# Mutations at the interface between a nanobody and a ubiquitin Mut7-C domain-containing protein

## The starting design

The starting design was a nanobody (VHH) modelled against a ubiquitin Mut7-C domain-containing protein from a Clostridiales bacterium. All structures and outcomes reported here were computed predictions, not measurements, and real binding may differ. Residues are numbered sequentially along each chain, without an antibody numbering scheme.

Target sequence, possibly a single domain of the protein: MIKIKLQVHGHLYWYAGKKYVLEVETEPQDMETILEQAGIPTGEVSFVAIDNKKLGLEHIPNDGDVIDVYPVVGGG

Starting nanobody: QVQLQESGGGLVQAGGSLRLSCAASGSISSSFNMGWYRQAPGKQRELVAAITDQSIKIYANSVKGRFTISRDNAANTVYLQMNSLKPEDTAVYYCNVARGPWAEDDPLYWGQGTQVTVSS

Predicted starting complex, target first:
């Protein structure tokens, strides 16, 4: 069981229940699974970042991680 | 149709604890998320906690470490253990069932609400 903080940016606010910060408790899983279960469609996500390091959605976070979630931009 | 029965609200002193329960009856799919929202006077209804059908738990930052959501899938019942209560937790608490963790995206059912009042 890990406890992480999601910090969503841009229009992802609307998918995250009109909050920029979500506290998530889950078994260790990749970011794709965590985001989908939190209601954030991964097709709207460009990448995540931990400690200002860009990471892919296949990344499995550690307990206590603070994760910035950035939306796709441009393109549309 | 689904009915939600909430219980456990009341008056408590700051620092105290309450446990809310909400049982869902009727036909619901196995893919439902359950959650608790609250609304204080003059404010918008806001998420407190949600739990997915795969037991991912999502909390508002303001309740982290104080509140714990849990679920009994066999009973279609969601619980909210509220510890270290503060006067700012005073609100009507609503149970909900939805396809996602956010009721406004696809809200299926809301409870009637239960008052929680935390005195200083």
């Amino acid at each position: 069981m890990i406890k992480i903080k999601l910090q969503v940016h841009g229009h992802l606010y609307w998918y995250a229940g009109k909050k920029y910060v979500l506290e998530v408790e889950t078994e260790p899983q990749d970011m794709e699974t965590i985001l989908e279960q939190a209601g954030i469609p991964t097709g709207e996500v460009s990448f995540v970042a931990i400690d200002n390091k860009k990471l892919g959605l296949e990344h499995i976070p550690n307990d206590g991680d603070v994760i910035d979630v950035y939306p796709v931009v441009g393109g549309g | 149709q689904v009915q939600l029965q909430e219980s456990g609200g009341g008056l408590v002193q700051a620092g105290g604890s309450l446990r809310l329960s909400c049982a869902a009856s009727g036909s619901i799919s196995s893919s439902f998320n359950m959650g608790w929202y609250r609304q204080a006077p003059g404010k918008q209804r806001e998420l407190v906690a949600a739990i997915t059908d795969q037991s991912i738990k999502i909390y508002a930052n303001s309740v982290k470490g104080r509140f714990t959501i849990s679920r009994d899938n066999a009973a279609n019942t969601v619980y909210l253990q509220m510890n270290s209560l503060k006067p700012e937790d005073t609100a009507v608490y609503y149970c909900n069932v939805a396809r996602g963790p956010w009721a406004e995206d696809d809200p299926l059912y809301w409870g009637q609400g239960t008052q929680v009042t935390v005195s200083s």

The nanobody's CDR2 lay along a target strand, with binder K57 and Y59 forming main-chain hydrogen bonds to the backbone of target E25 and E23, respectively. Binder I56 rested against target T26 and Q37, and binder I58 against target L22 and A38. Binder T52 and Q54 also met the helical target residue Q37, with T52 hydrogen bonding to it.

From CDR3, P101 and W102 reached the target around Y15 to G17, L22, A38 and G39. The framework added salt bridges from E46 to target K19 and from K64 to target E23, while its A60 and N61 touched target K19 and V21.

## CDR2 and CDR3 around the target helices

The first mutant, I58R, replaced the isoleucine lying against target L22 and A38. It was predicted to diminish binding, and the starting design remained the current lead. The mutant could not be placed reliably on the target. A long, charged side chain probably suited this nonpolar patch poorly.

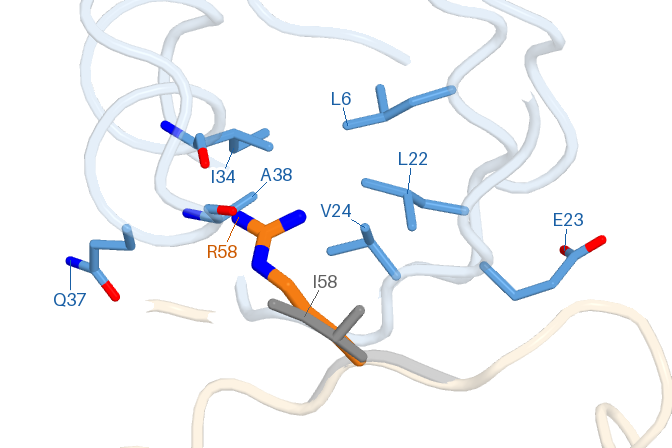
I58R overlaid on the earlier design's pose near target L22, V24, I34 and A38, with the old side chain in gray, the new one in orange and target residues in blue. Here and below, any dashes link polar atoms that lie close in one sampled model; the text counts only contacts that most of the models share.

Q54H+W102F changed a glutamine that touched target Q37 and a tryptophan that contacted target A16, G17 and L22 and hydrogen bonded to the backbone of target Y15 and A38. The modelled interface improved, and this mutant became the current lead. H54 had no consistent partner, F102 lay against target Y15, A16 and G17, and binder T52 lost its hydrogen bond to target Q37. The smaller ring may have fitted this surface better, but the contacts did not explain the gain, and neither mutation was tested alone.

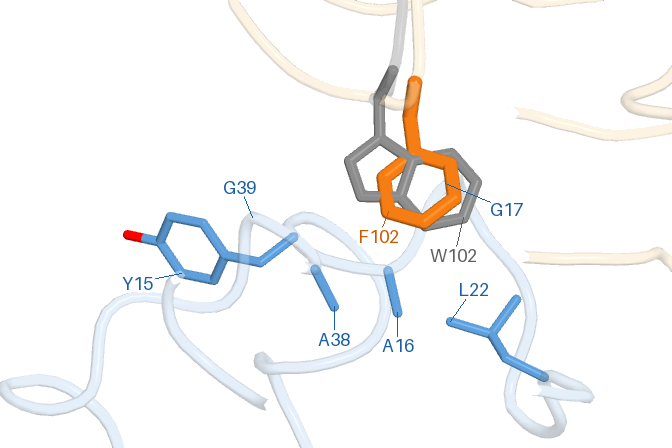
W102F with target Y15, A16, G17, L22, A38 and G39.

L108S altered a CDR3 leucine that had no persistent contact with the target. The mutation was expected to reduce affinity and was not kept. Serine likewise found no partner, so any effect was presumably indirect, perhaps through weaker hydrophobic support for the loop.

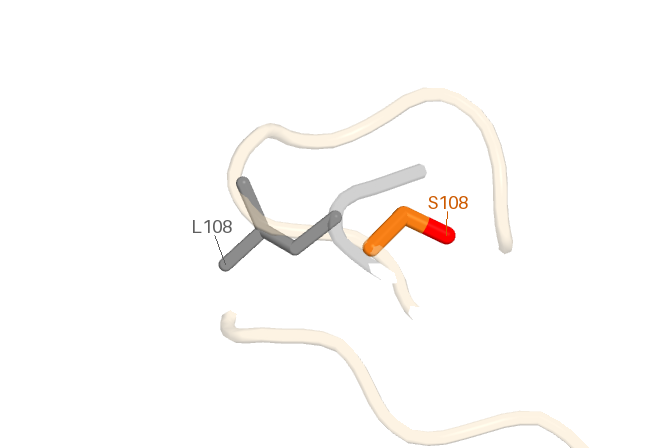
L108S, with no target residue near enough to be drawn.

In the current lead, binder S55 hydrogen bonded to target Q37 and made backbone hydrogen bonds with target T26 and E27. With S55T, the modelled interface deteriorated. Threonine only grazed target M1, E25, T26, E27 and Q37, and the hydrogen bonds were gone. Its extra methyl group, branching close to the main chain, may have disfavored the local shape of CDR2.

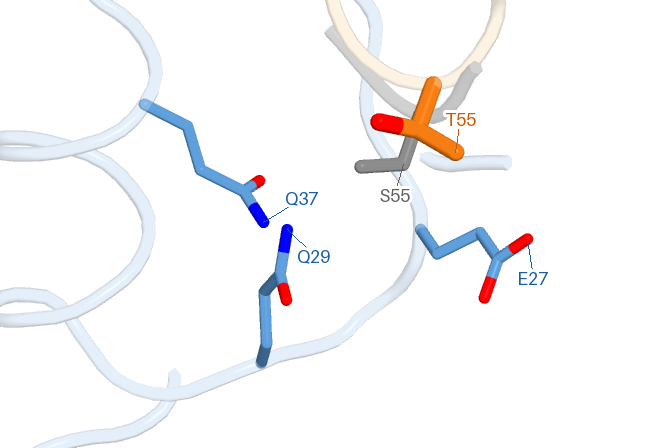
S55T with target E27, Q29 and Q37.

## The paired strand and neighboring nonpolar surface

K57V replaced a lysine that lay against target E25 and shared a main-chain hydrogen bond with it. This was predicted to diminish binding sharply, and no dependable arrangement of the complex emerged. Although valine generally favors strands, it lacks the reach and positive charge that probably suited lysine to its acidic neighbor.

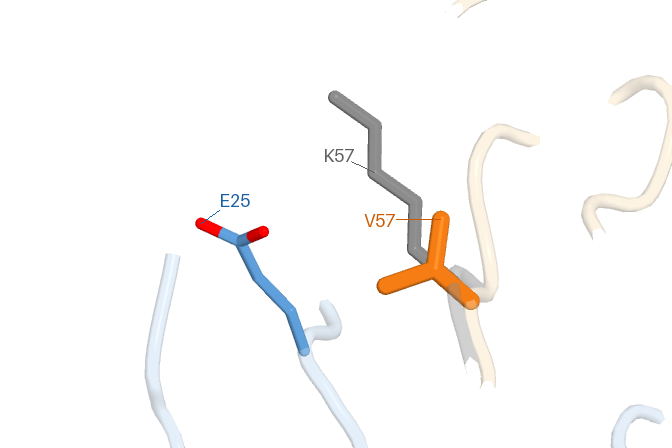
K57V overlaid on the earlier design's pose, beside target E25.

Y59L changed the residue whose backbone paired with that of target E23. The modelled interface deteriorated markedly. L59 kept the hydrogen bond and added a contact with target E25, but binder I58 lost target L22 and binder F102 lost target Y15. Tyrosine may therefore have helped set the angle of the whole binding surface, a role that a new local contact could not replace.

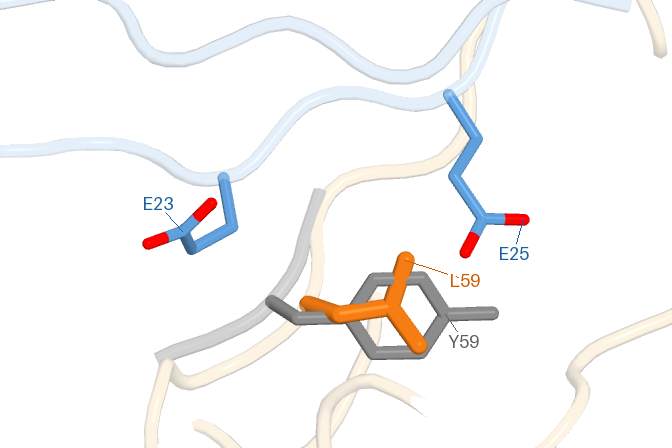
Y59L with target E23 and E25.

In CDR3, P101L exchanged the proline that sat against target A38 and G39. A large reduction in affinity was expected, and the mutant's position on the target was uncertain. Proline restricts the backbone and is compact, so leucine may have loosened the loop or crowded this close approach.

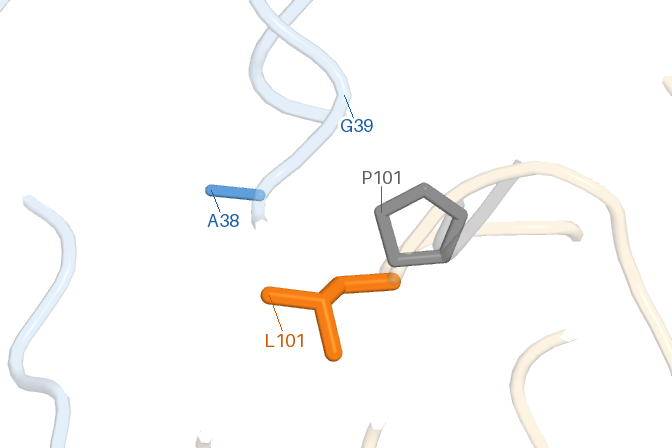
P101L with target A38 and G39.

I58V removed one carbon from the side chain touching target L22 and A38. The mutation was predicted to diminish binding greatly. No reliable binding geometry was obtained, leaving the new contacts unknown. Together with I58R, the result suggested that this site needed both nonpolar character and the reach of isoleucine.

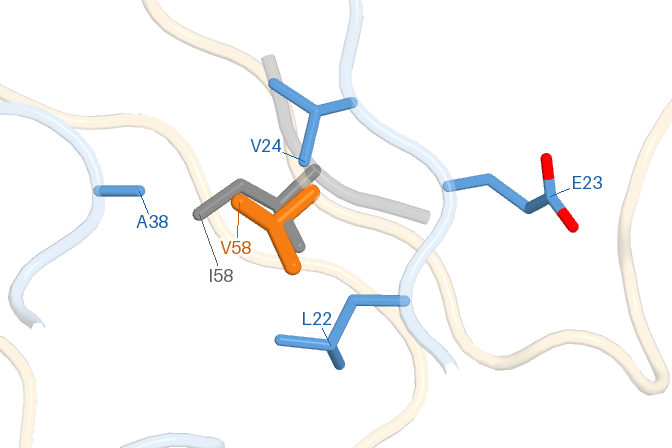
I58V with target L22, E23, V24 and A38.

I56V made the same substitution at a residue that contacted target T26, I34 and Q37 in the current lead. It was predicted to boost binding substantially and was carried forward alongside Q54H+W102F. V56 retained target T26 and Q37 and exchanged I34 for A38, while binder F102 gained target G39. The shorter side chain plausibly let the nanobody settle more comfortably against the helix. An identical chemical change thus had opposite predicted effects two residues apart.

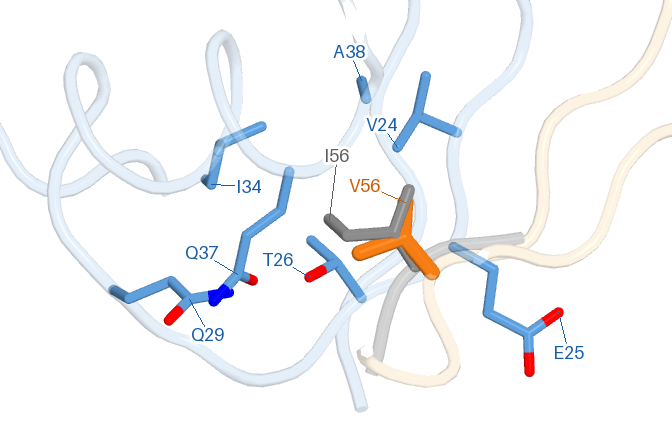
I56V among target V24, T26, I34, Q37 and A38.

## The CDR2 turn and strand

In the new lead, binder S55 only brushed target M1 and E25. Introducing S55Y was expected to reduce affinity considerably. Tyrosine made the same marginal contacts, so these did not account for the loss. As with threonine, a larger side chain may have been hard to accommodate in the turn.

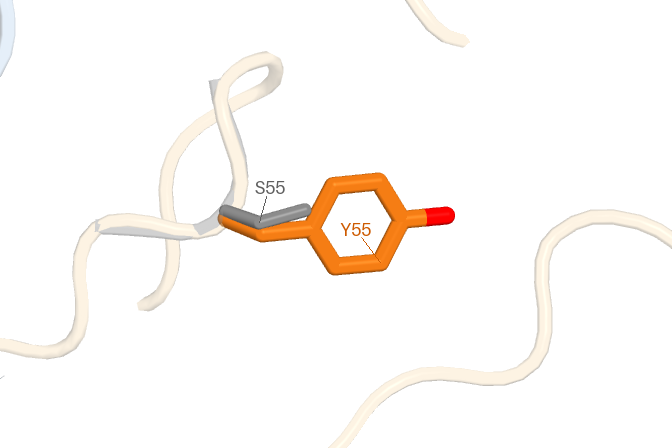
S55Y, with no target residue within drawing distance.

I58V was then tested in the lead carrying V56, where binder I58 still rested on target L22 and A38. The modelled interface deteriorated severely. This time V58 could be seen touching both residues, but binder V56 lost target T26 and binder N61 lost a hydrogen bond to target E23. Keeping the shorter side chain on its patch may have pulled neighboring positions out of alignment.

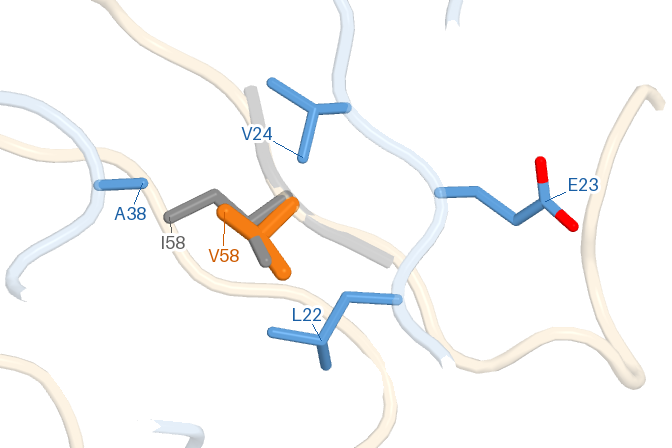
I58V in the V56 background, with target L22, E23, V24 and A38.

S55G removed the serine side chain from the position that skimmed target M1 and E25. The mutation was expected to enhance affinity and joined the current lead. G55 had only a faint contact with target E25, making a direct interaction an unlikely cause. Glycine permits backbone angles that other residues resist, and relief of strain in the turn would also fit the poorer predictions for threonine and tyrosine.

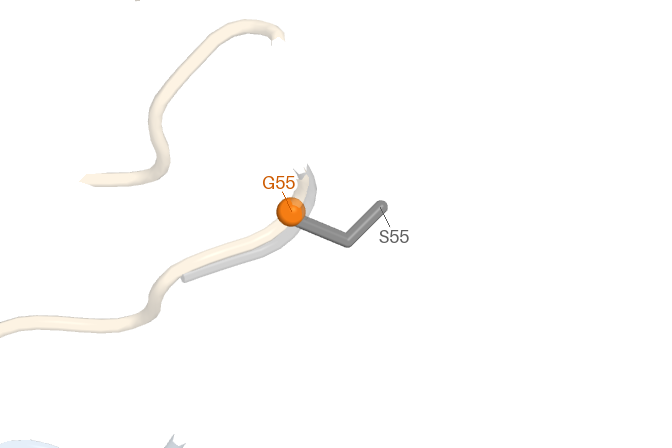
S55G, with no target residue close enough to appear.

## CDR3 and the flanks of CDR2

H54Y+P101L altered a histidine that now touched target Q37 and the proline that lay on target G39. The pair was predicted to diminish binding strongly, and the nanobody had no well-defined placement. P101L had been unfavorable alone in an earlier lead and could have been sufficient here, so the effect of tyrosine remained unresolved.

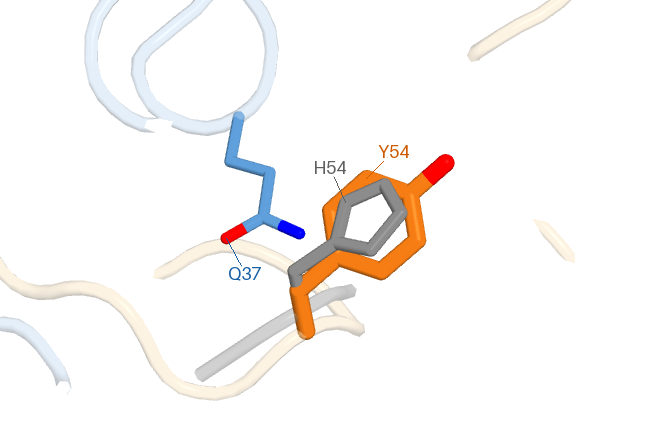
H54Y from the H54Y+P101L mutant, overlaid on the earlier design's pose beside target Q37.

H54T+P101L put a small polar residue at the position facing target Q37 and again replaced the proline next to target G39. Affinity was expected to fall steeply, and the complex again could not be modelled with confidence. Similar outcomes with such different residues at binder position 54 pointed toward the shared loss of proline, although they did not show either replacement of histidine to be harmless.

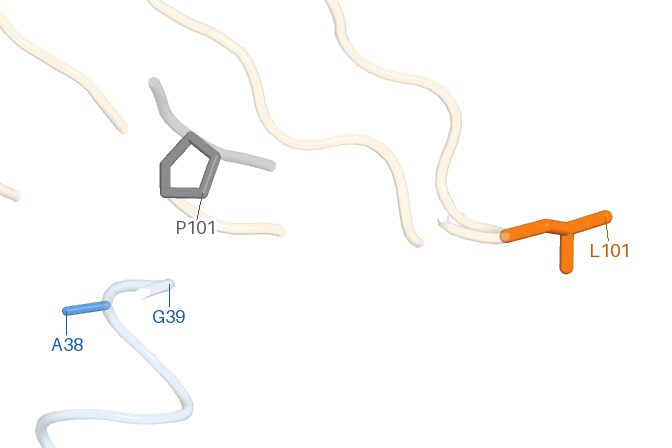
P101L from the H54T+P101L mutant, with target A38 and G39.

H54Y+L108S combined a change to the histidine on target Q37 with a change to the leucine that lacked a regular target partner. The modelled interface deteriorated greatly, with no trustworthy contacts to inspect. L108S alone had caused a smaller predicted loss, so tyrosine may have added to it, but the lead had changed between the two tests.

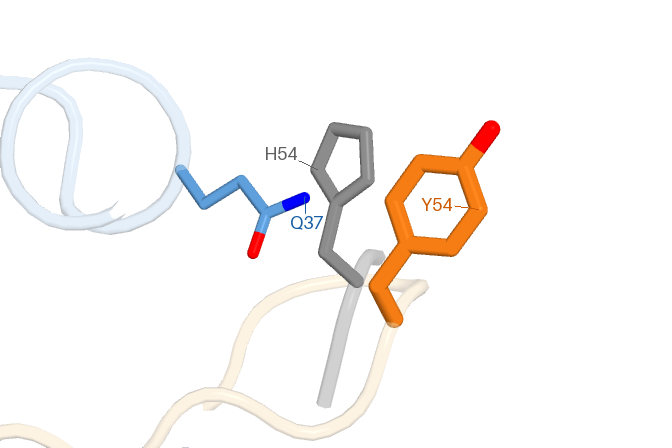
H54Y from the H54Y+L108S mutant, overlaid on the earlier design's pose beside target Q37.

K57N+E104W replaced the lysine paired with target E25 and a CDR3 glutamate that scarcely reached target K18. This mutant was predicted to diminish binding by a wide margin, and its orientation on the target was unresolved. Like valine, asparagine removed the length and charge of binder K57, which offered a consistent explanation. The bulky tryptophan could also have contributed.

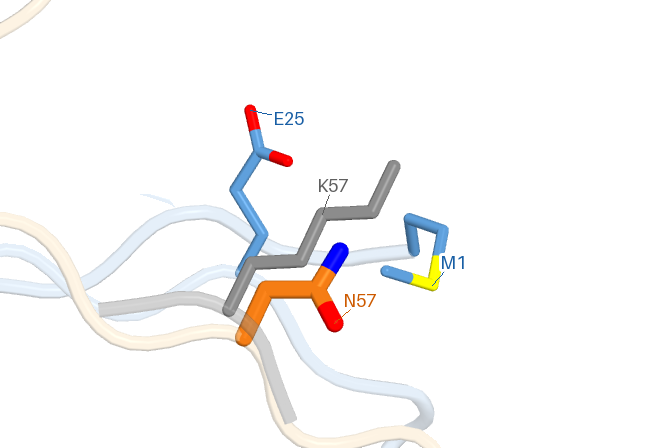
K57N with target M1 and E25.

D105G changed a CDR3 aspartate that made no sustained contact with the target. The modelled interface improved, and the mutation was kept. Glycine made no lasting contact either, so the contacts left the gain unexplained. Added flexibility, or less repulsion within the binder's acidic run of E104, D105 and D106, may have helped the loop present P101 and F102.

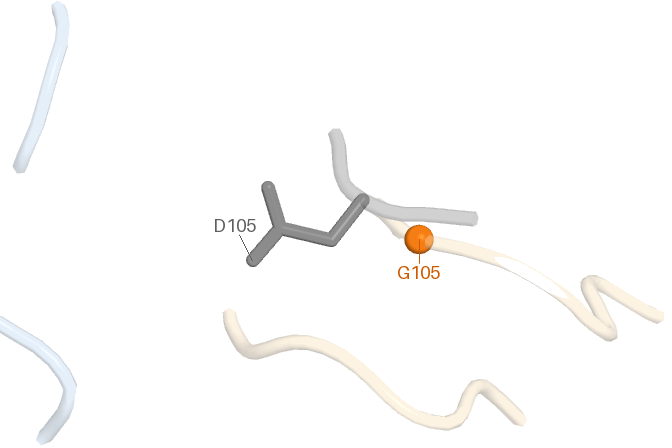
D105G, with no target residue in range to be drawn.

## The complete interface

The best design overall carried Q54H+S55G+I56V+W102F+D105G. Its modelled interface was much improved over the start and was predicted with confidence.

Final nanobody: QVQLQESGGGLVQAGGSLRLSCAASGSISSSFNMGWYRQAPGKQRELVAAITDHGVKIYANSVKGRFTISRDNAANTVYLQMNSLKPEDTAVYYCNVARGPFAEGDPLYWGQGTQVTVSS

The strand pairing and framework salt bridges persisted. Binder T52 lay against target Q37 and A38 and hydrogen bonded to the Q37 backbone, with binder H54 also touching Q37. Binder F102 spanned target Y15, A16, G17, L22 and G39. In the framework, L47 met target K19, and N61 contacted target V21 and hydrogen bonded to target E23.

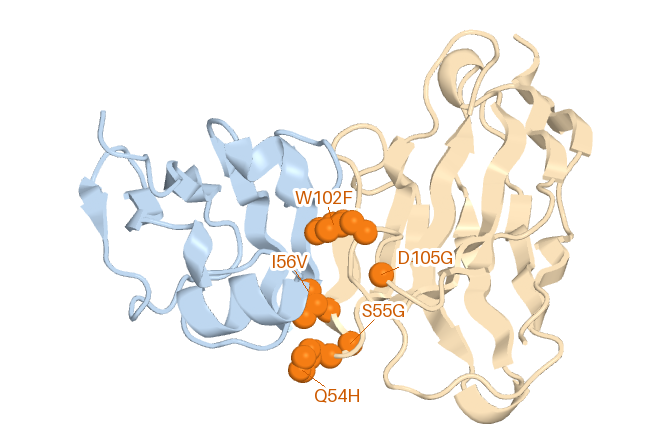
The whole final complex, with the target in pale blue, the binder in pale orange and side chains that differ from the start as orange spheres.

## What the predictions favored

The predictions favored a binder that paired its backbone with target E23 and E25 while covering the nonpolar surface around target L22 and A38. Along CDR2, this meant compact valine at 56, long and positively charged lysine at 57, isoleucine at 58 and aromatic tyrosine at 59. In CDR3, it meant proline at 101 and an aromatic ring at 102, although phenylalanine was favored only as tested together with H54. Binder E46 and K64 complemented the charges of target K19 and E23, but were never varied.

Away from the main contacts, the predictions preferred glycine at binder positions 55 and 105 and leucine over serine at 108. They argued against enlarging position 55, shortening or charging I58, replacing K57 with a short neutral residue, and putting leucine in place of Y59 or P101.